Student: The target is NGG1p interacting factor NIF3, or possibly one domain of it: MYKLTFYVPETHLENVKNALFAKGAGKVGKYDCCAWQTLGTGQYRPLSGSQPHLGSEGQIETVKEYLVEMVCDDKYLKAVLEELLQVHPYETPAYAAWKIEHHGK

The starting nanobody is: DVQLVESGGGLVQPGGSLRLSCAASGFTSSINKMGWFRQAPGKEREFIGSINIDSGYTFYAVSEKGRFTISRDNSKNTLYLQMNSLRPEDTAVYYCAAATKTFSNGFVYWGQGTLVTVSS

Folding the sequences together gives this model.
């Protein structure tokens, strides 16, 4: 069992979640479409050579975005991560997946 | 810079079809996705669908699945939206948009919009 987190702007929040559910993410026992989300503020600073479209090199930029968390069975993880990279509005979205122990049924 | 110009909007009857076009020019090599959005009066701008430039992978909003088709003419940097079975609730300004190849910049280039009115 893996835990998956990613960050996504509001315009894509529901559609990205649904795309990952269709690949098998968010299944917990007899429930599917399981996820948790929170609106927050992301930040970054473009470094020299980054050629930013928004913001300027050396300036901290902030963006409103959702953190989304869901679980994913091992057998679905590859397809789910491939889908995330296809459907996310960013070319290199911020995400992580890590193995967790799940002692439920 | 990238410029996007939409065309093909107009008045159409319910059940009708319409094809929108978006011509892209300028530094188009920076683009990794193109897509369509719409904004109905008094509503938030909503995602319709997108195409990945390198792979051709298309992604549609669940609400529009099956009625709308996105395609692209790579040789002319032109994005299309084929809309079928149009309904009055599809009335909106339709925007072409492009996403860049950067860490946290999603859709940052926008066209001026083209009005689609679905009415008897």
């Amino acid at each position: 069992m893996y835990k998956l987190t990613f960050y996504v702007p509001e315009t894509h929040l529901e559609n990205v979640k649904n795309a990952l559910f269709a690949k098998g993410a968010g299944k917990v026992g007899k429930y599917d479409c399981c996820a948790w989300q929170t609106l927050g503020t992301g930040q970054y600073r473009p470094l020299s050579g980054s050629q930013p479209h928004l913001g300027s090199e050396g300036q901290i930029e902030t963006v409103k975005e959702y953190l989304v968390e869901m679980v994913c069975d091992d057998k679905y993880l590859k397809a789910v991560l491939e889908e995330l990279l296809q459907v996310h509005p960013y070319e290199t979205p911020a995400y992580a997946a890590w193995k967790i122990e799940h002692h439920g049924k | 810079d990238v410029q996007l110009v939409e065309s093909g909007g107009g008045l159409v009857q319910p059940g009708g079809s319409l094809r929108l076009s978006c011509a892209a020019s300028g530094f188009t090599s920076s683009i990794n996705k193109m897509g369509w959005f719409r904004q109905a009066p008094g509503k938030e701008r909503e995602f319709i669908g997108s195409i990945n430039i390198d792979s051709g992978y298309t992604f549609y909003a669940v609400s529009e699945k099956g009625r709308f088709t996105i395609s692209r003419d790579n040789s002319k940097n032109t994005l299309y939206l084929q809309m079928n079975s149009l309904r009055p609730e599809d009335t909106a300004v339709y925007y072409c948009a492009a996403a860049t190849k950067t860490f946290s910049n999603g859709f940052v280039y926008w066209g001026q919009g083209t009005l689609v009115t679905v009415s008897s």

Numbering each chain sequentially, where do they meet?

Tutor: All structures here are models, and the effects on binding are computed from them rather than measured. The binder's CDR2 lies against target helix residues including N15, E83, Q86 and V87. CDR1 reaches the target backbone at Q86 and H88, CDR3 covers the loops around H53 and Y90, and the framework touches H12, N15 and N18. The starting design is our initial baseline.

Student: Binder V108 in CDR3 rests against target H53 and L54. What does V108T do?

Tutor: Predicted affinity falls sharply, and no reliable binding pose emerges. Threonine keeps valine's shape but trades a methyl for a hydroxyl, which probably suits the greasy L54 poorly.

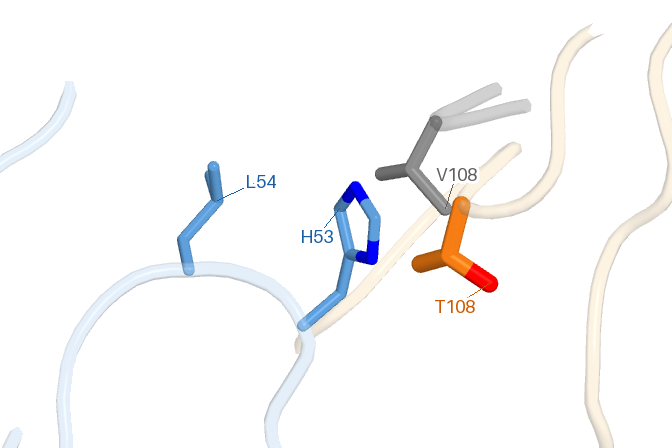
V108T beside target H53 and L54, with the old side chain gray, the new one orange and target residues blue. These views use one predicted model apiece and draw its polar contacts as dashes; the description keeps to bonds found in a majority of the models.

Student: Binder K33 in CDR1 hydrogen-bonds to the backbone of target Q86 and H88 and touches P89. What about K33R?

Tutor: This mutant ranks far worse and cannot be placed with confidence. The charge is conserved, so arginine's broader tip may be the difficulty.

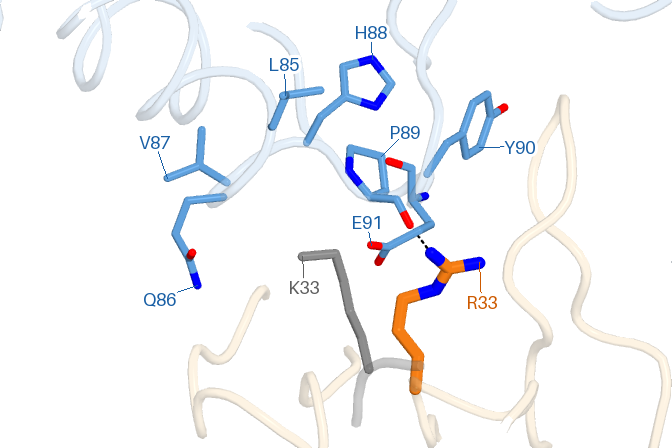
K33R with target Q86, H88 and P89.

Student: Binder S104 in CDR3 touches and hydrogen-bonds to target Y44 and Y90. How does S104Y fare?

Tutor: It ranks better and becomes the baseline. Y104 loses those hydrogen bonds but lies against both tyrosines, suggesting that this patch favors an aromatic ring. Binder F103 also gains contact with target T92, and binder N105 bonds to the backbone of target H53 and L54.

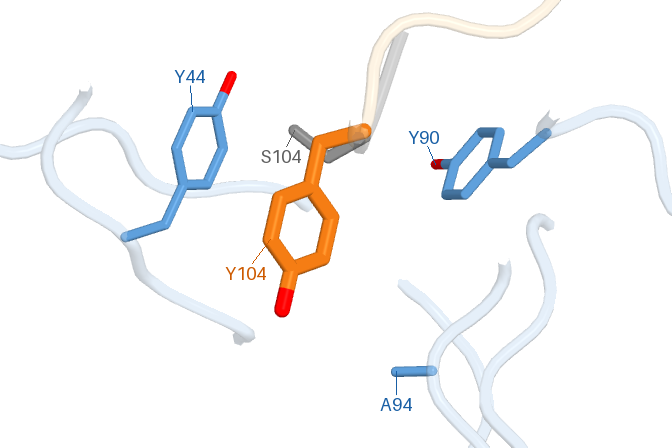
S104Y with target Y44 and Y90.

Student: Binder F59 in CDR2 sits against target N15, A19 and V87. What happens with F59L?

Tutor: Predicted affinity drops steeply, with no dependable pose. Leucine is still hydrophobic, but perhaps cannot span these helix residues as the ring does.

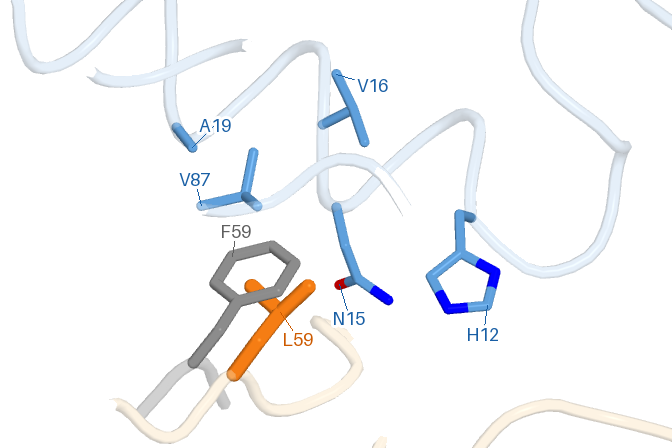
F59L with target N15, A19 and V87.

Student: Nearby, binder Y57 hydrogen-bonds to target E83 and touches Q86 and V87. And Y57F?

Tutor: It ranks far worse, and its placement is uncertain. Only the hydroxyl is removed, which suggests that the bond to E83 matters.

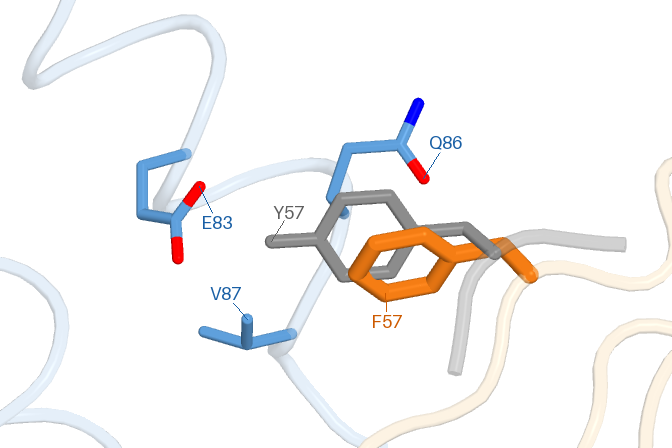
Y57F with target E83, Q86 and V87.

Student: Binder T102 in CDR3 only grazes target Q51, H53 and E91. What does T102G change?

Tutor: Predicted affinity rises, and the edit joins the baseline. The G102 backbone hydrogen-bonds to target E91 and the T92 backbone, although binder N105 loses its contacts with target L54. Glycine's small size and flexibility probably let the two main chains approach.

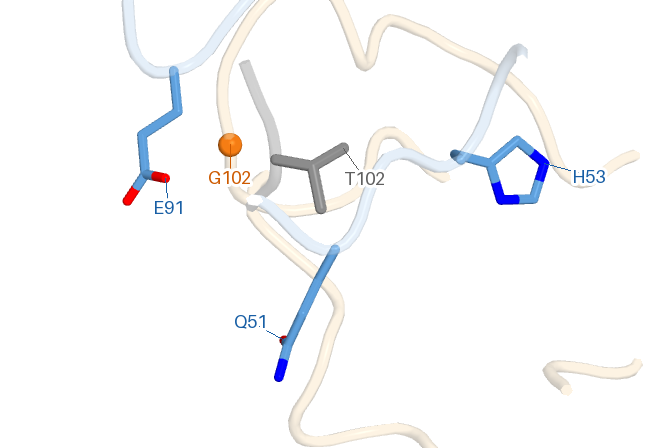
T102G with target Q51, H53 and E91.

Student: With that glycine bonded to target E91 and T92, what follows from G102Y?

Tutor: The mutant ranks far worse. Tyrosine touches and hydrogen-bonds to target Q51, but both backbone bonds disappear, and binder N32 leaves target E91. Like threonine, it seems to keep the loop from settling closely.

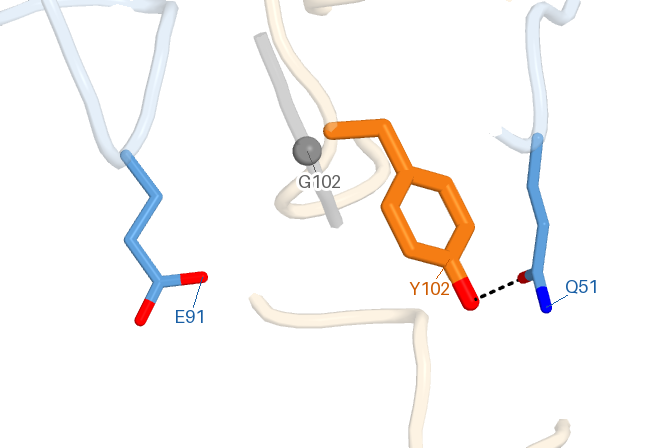
G102Y with target Q51 and E91.

Student: Next door, binder F103 leans on target T92. How about F103H?

Tutor: Predicted affinity is about the same, so the baseline keeps F103. Histidine also touches T92, though binder N105 loses its packing against target H53. Either ring appears adequate.

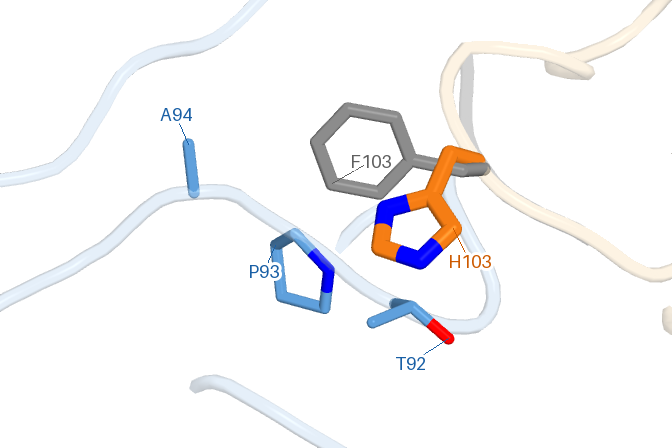
F103H with target T92, P93 and A94.

Student: Binder N32 in CDR1 touches target E91. What does N32D do?

Tutor: It ranks about level, and the baseline stays. Aspartate keeps the contact but brings two negative charges together, and binder K33 loses contacts with target Q86 and P89. The contacts do not explain why this is tolerated.

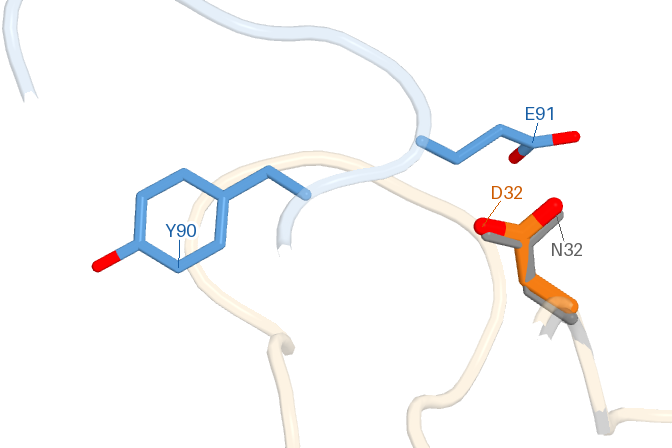
N32D with target Y90 and E91.

Student: Back at binder Y57, which bonds to target E83 and rests on Q86 and V87, what about Y57Q?

Tutor: It is expected to reduce affinity greatly, and gives no trustworthy pose. Glutamine can hydrogen-bond, but probably lacks the reach and flat surface of tyrosine.

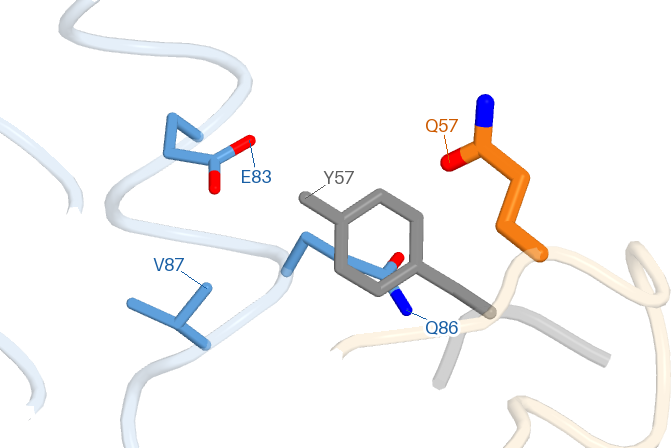
Y57Q with target E83, Q86 and V87.

Student: Binder K33 still meets target Q86, H88 and P89. How does K33R fare on the current baseline?

Tutor: It ranks worse. Arginine keeps those contacts and adds a bond to the target L85 backbone, but binder N52 loses both bonds to target Q86, and binder D54 comes near the like-charged target E91. The larger tip seems to disturb its neighbors.

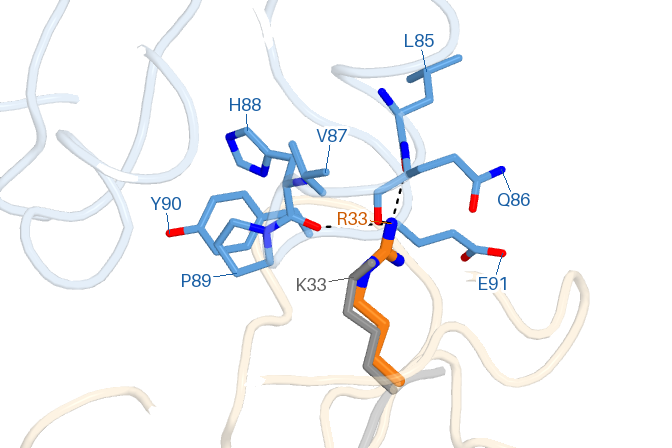
K33R with target L85, Q86, H88 and E91.

Student: What about N32F, at the binder position touching target E91?

Tutor: This edit is expected to enhance affinity and enters the baseline. The ring lies against both target Y90 and E91, and binder Y104 gains contact with target E65, while binder K33 loses target P89. Covering more of the target loop is the likely benefit.

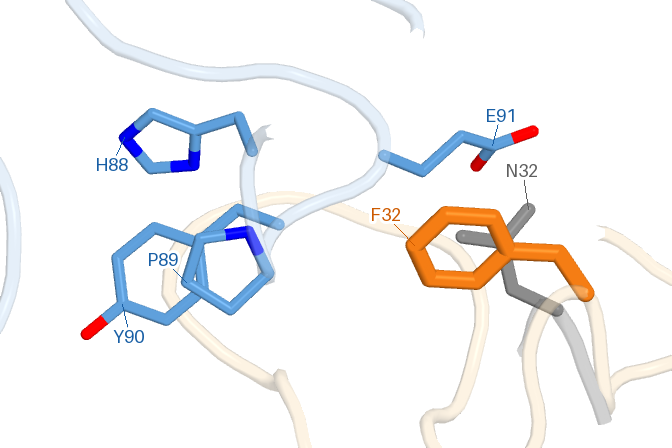
N32F with target Y90 and E91.

Student: Binder G106 in CDR3 makes only faint contact with target P89 and Y90. What does G106V do?

Tutor: Predicted affinity falls. Valine reaches Y90 and binder F32 picks up P89, but binder F107 loses that proline. The added bulk may displace a more useful contact.

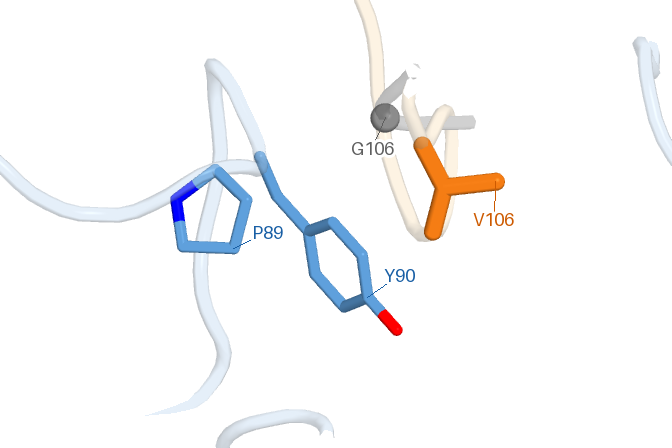
G106V with target P89 and Y90.

Student: Binder F107 itself sits against target H12 and P89. And F107R?

Tutor: It ranks far worse. The pose shifts, with arginine against target L54 instead, and the framework loses contacts with target H12 and N15. A flexible, charged side chain probably cannot replace the ring that bridges H12 and P89.

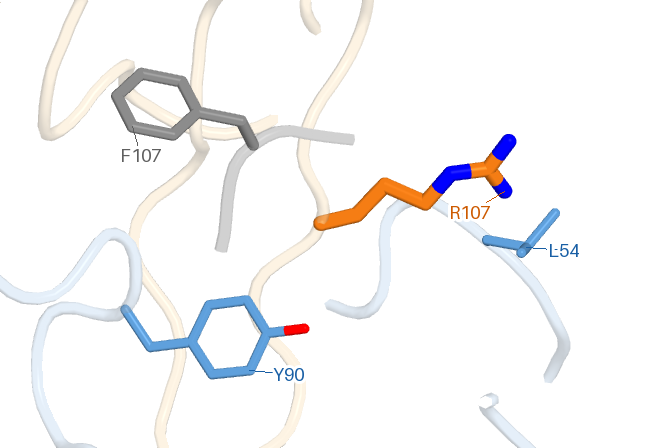
F107R with target L54 and Y90, the old binder laid onto the new pose.

Student: Binder Y57 now bonds to target E83 and touches Q86. What happens with Y57K?

Tutor: The mutant ranks worse. Lysine keeps the Q86 contact but makes no bond to E83, despite its opposite charge. Together with phenylalanine and glutamine, this suggests that the site prefers a hydroxyl held in place by a rigid ring.

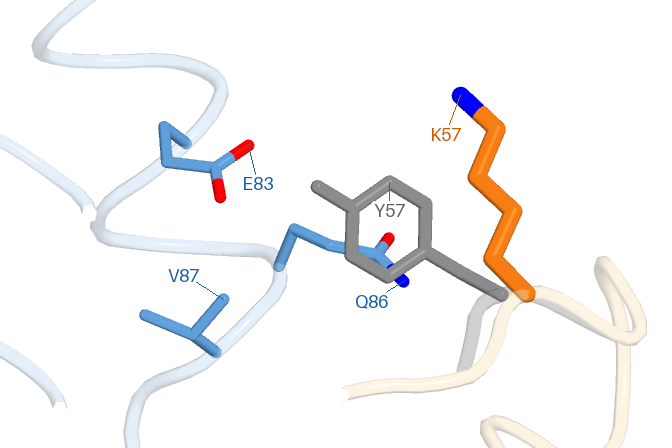
Y57K with target E83, Q86 and V87.

Student: Binder K33 bonds to the backbone of target Q86 and H88. How does K33Q compare?

Tutor: Predicted affinity falls a long way. Glutamine keeps both bonds, and binder S55 gains one to Q86, but binder N52 loses its pair there and binder G102 loses its bond to target T92. Since arginine also disrupts N52, lysine's slim shape and charge together may support the surrounding network.

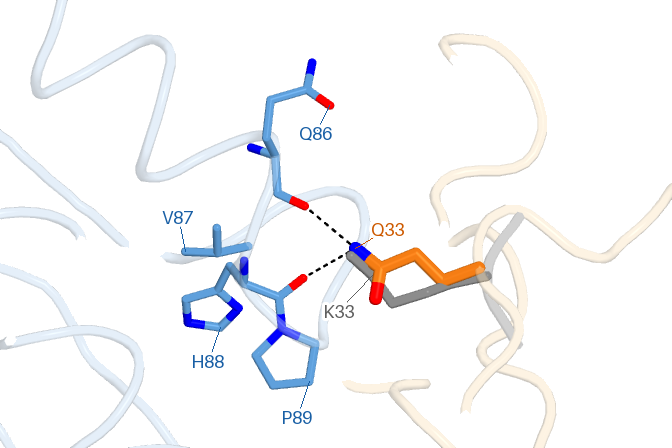
K33Q with target Q86 and H88.

Student: And F59K, where the binder's ring covers target N15, A19 and V87?

Tutor: It ranks far worse. Lysine retains only V87. As with leucine, the likely problem is the loss of a broad, flat surface.

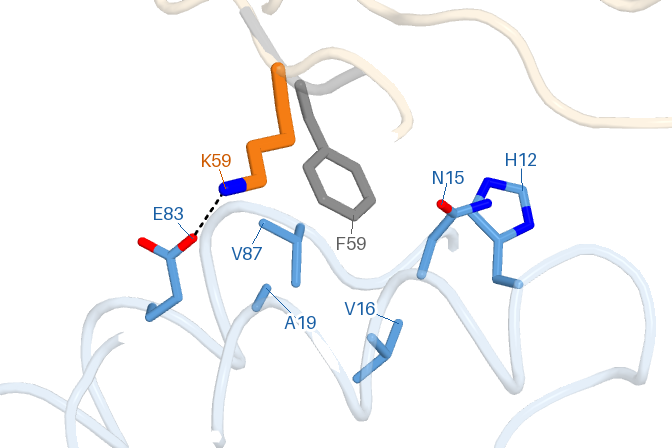
F59K with target N15, A19 and V87.

Student: Which design ranks best overall?

Tutor: The one carrying S104Y, T102G and N32F. It ranks far better than the start, and its interface is predicted with confidence: DVQLVESGGGLVQPGGSLRLSCAASGFTSSIFKMGWFRQAPGKEREFIGSINIDSGYTFYAVSEKGRFTISRDNSKNTLYLQMNSLRPEDTAVYYCAAATKGFYNGFVYWGQGTLVTVSS

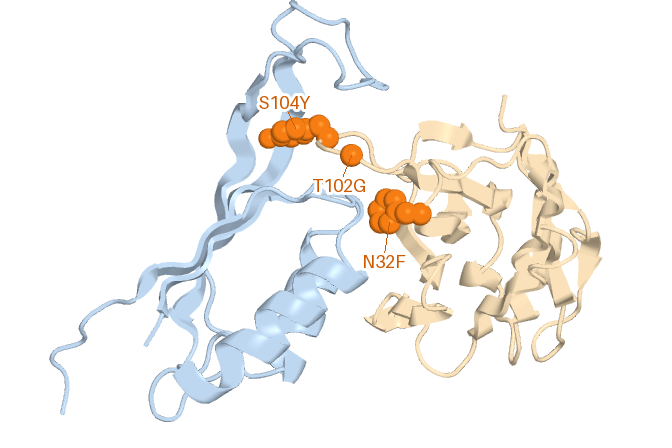
The final complex, with the target pale blue, the binder pale orange and side chains that differ from the start as orange spheres.

Student: What does this target want from a binder?

Tutor: The predictions favor aromatic rings at several binder positions: F32 against target Y90 and E91, Y104 against Y44 and Y90 with a bond to E65, F59 across N15, A19 and V87, and F107 on H12 and P89. They also favor precise polar contacts, from binder Y57 to target E83 and from binder K33 to the target backbone, with binder N52 bonded alongside. In CDR3, they prefer glycine at 102 and 106 and nonpolar valine at 108, while 103 accepts phenylalanine or histidine.

They disfavor adding bulk at those glycines, replacing the rings at 59 and 107 with charged chains, and even conservative edits at 33, 57, 59 and 108.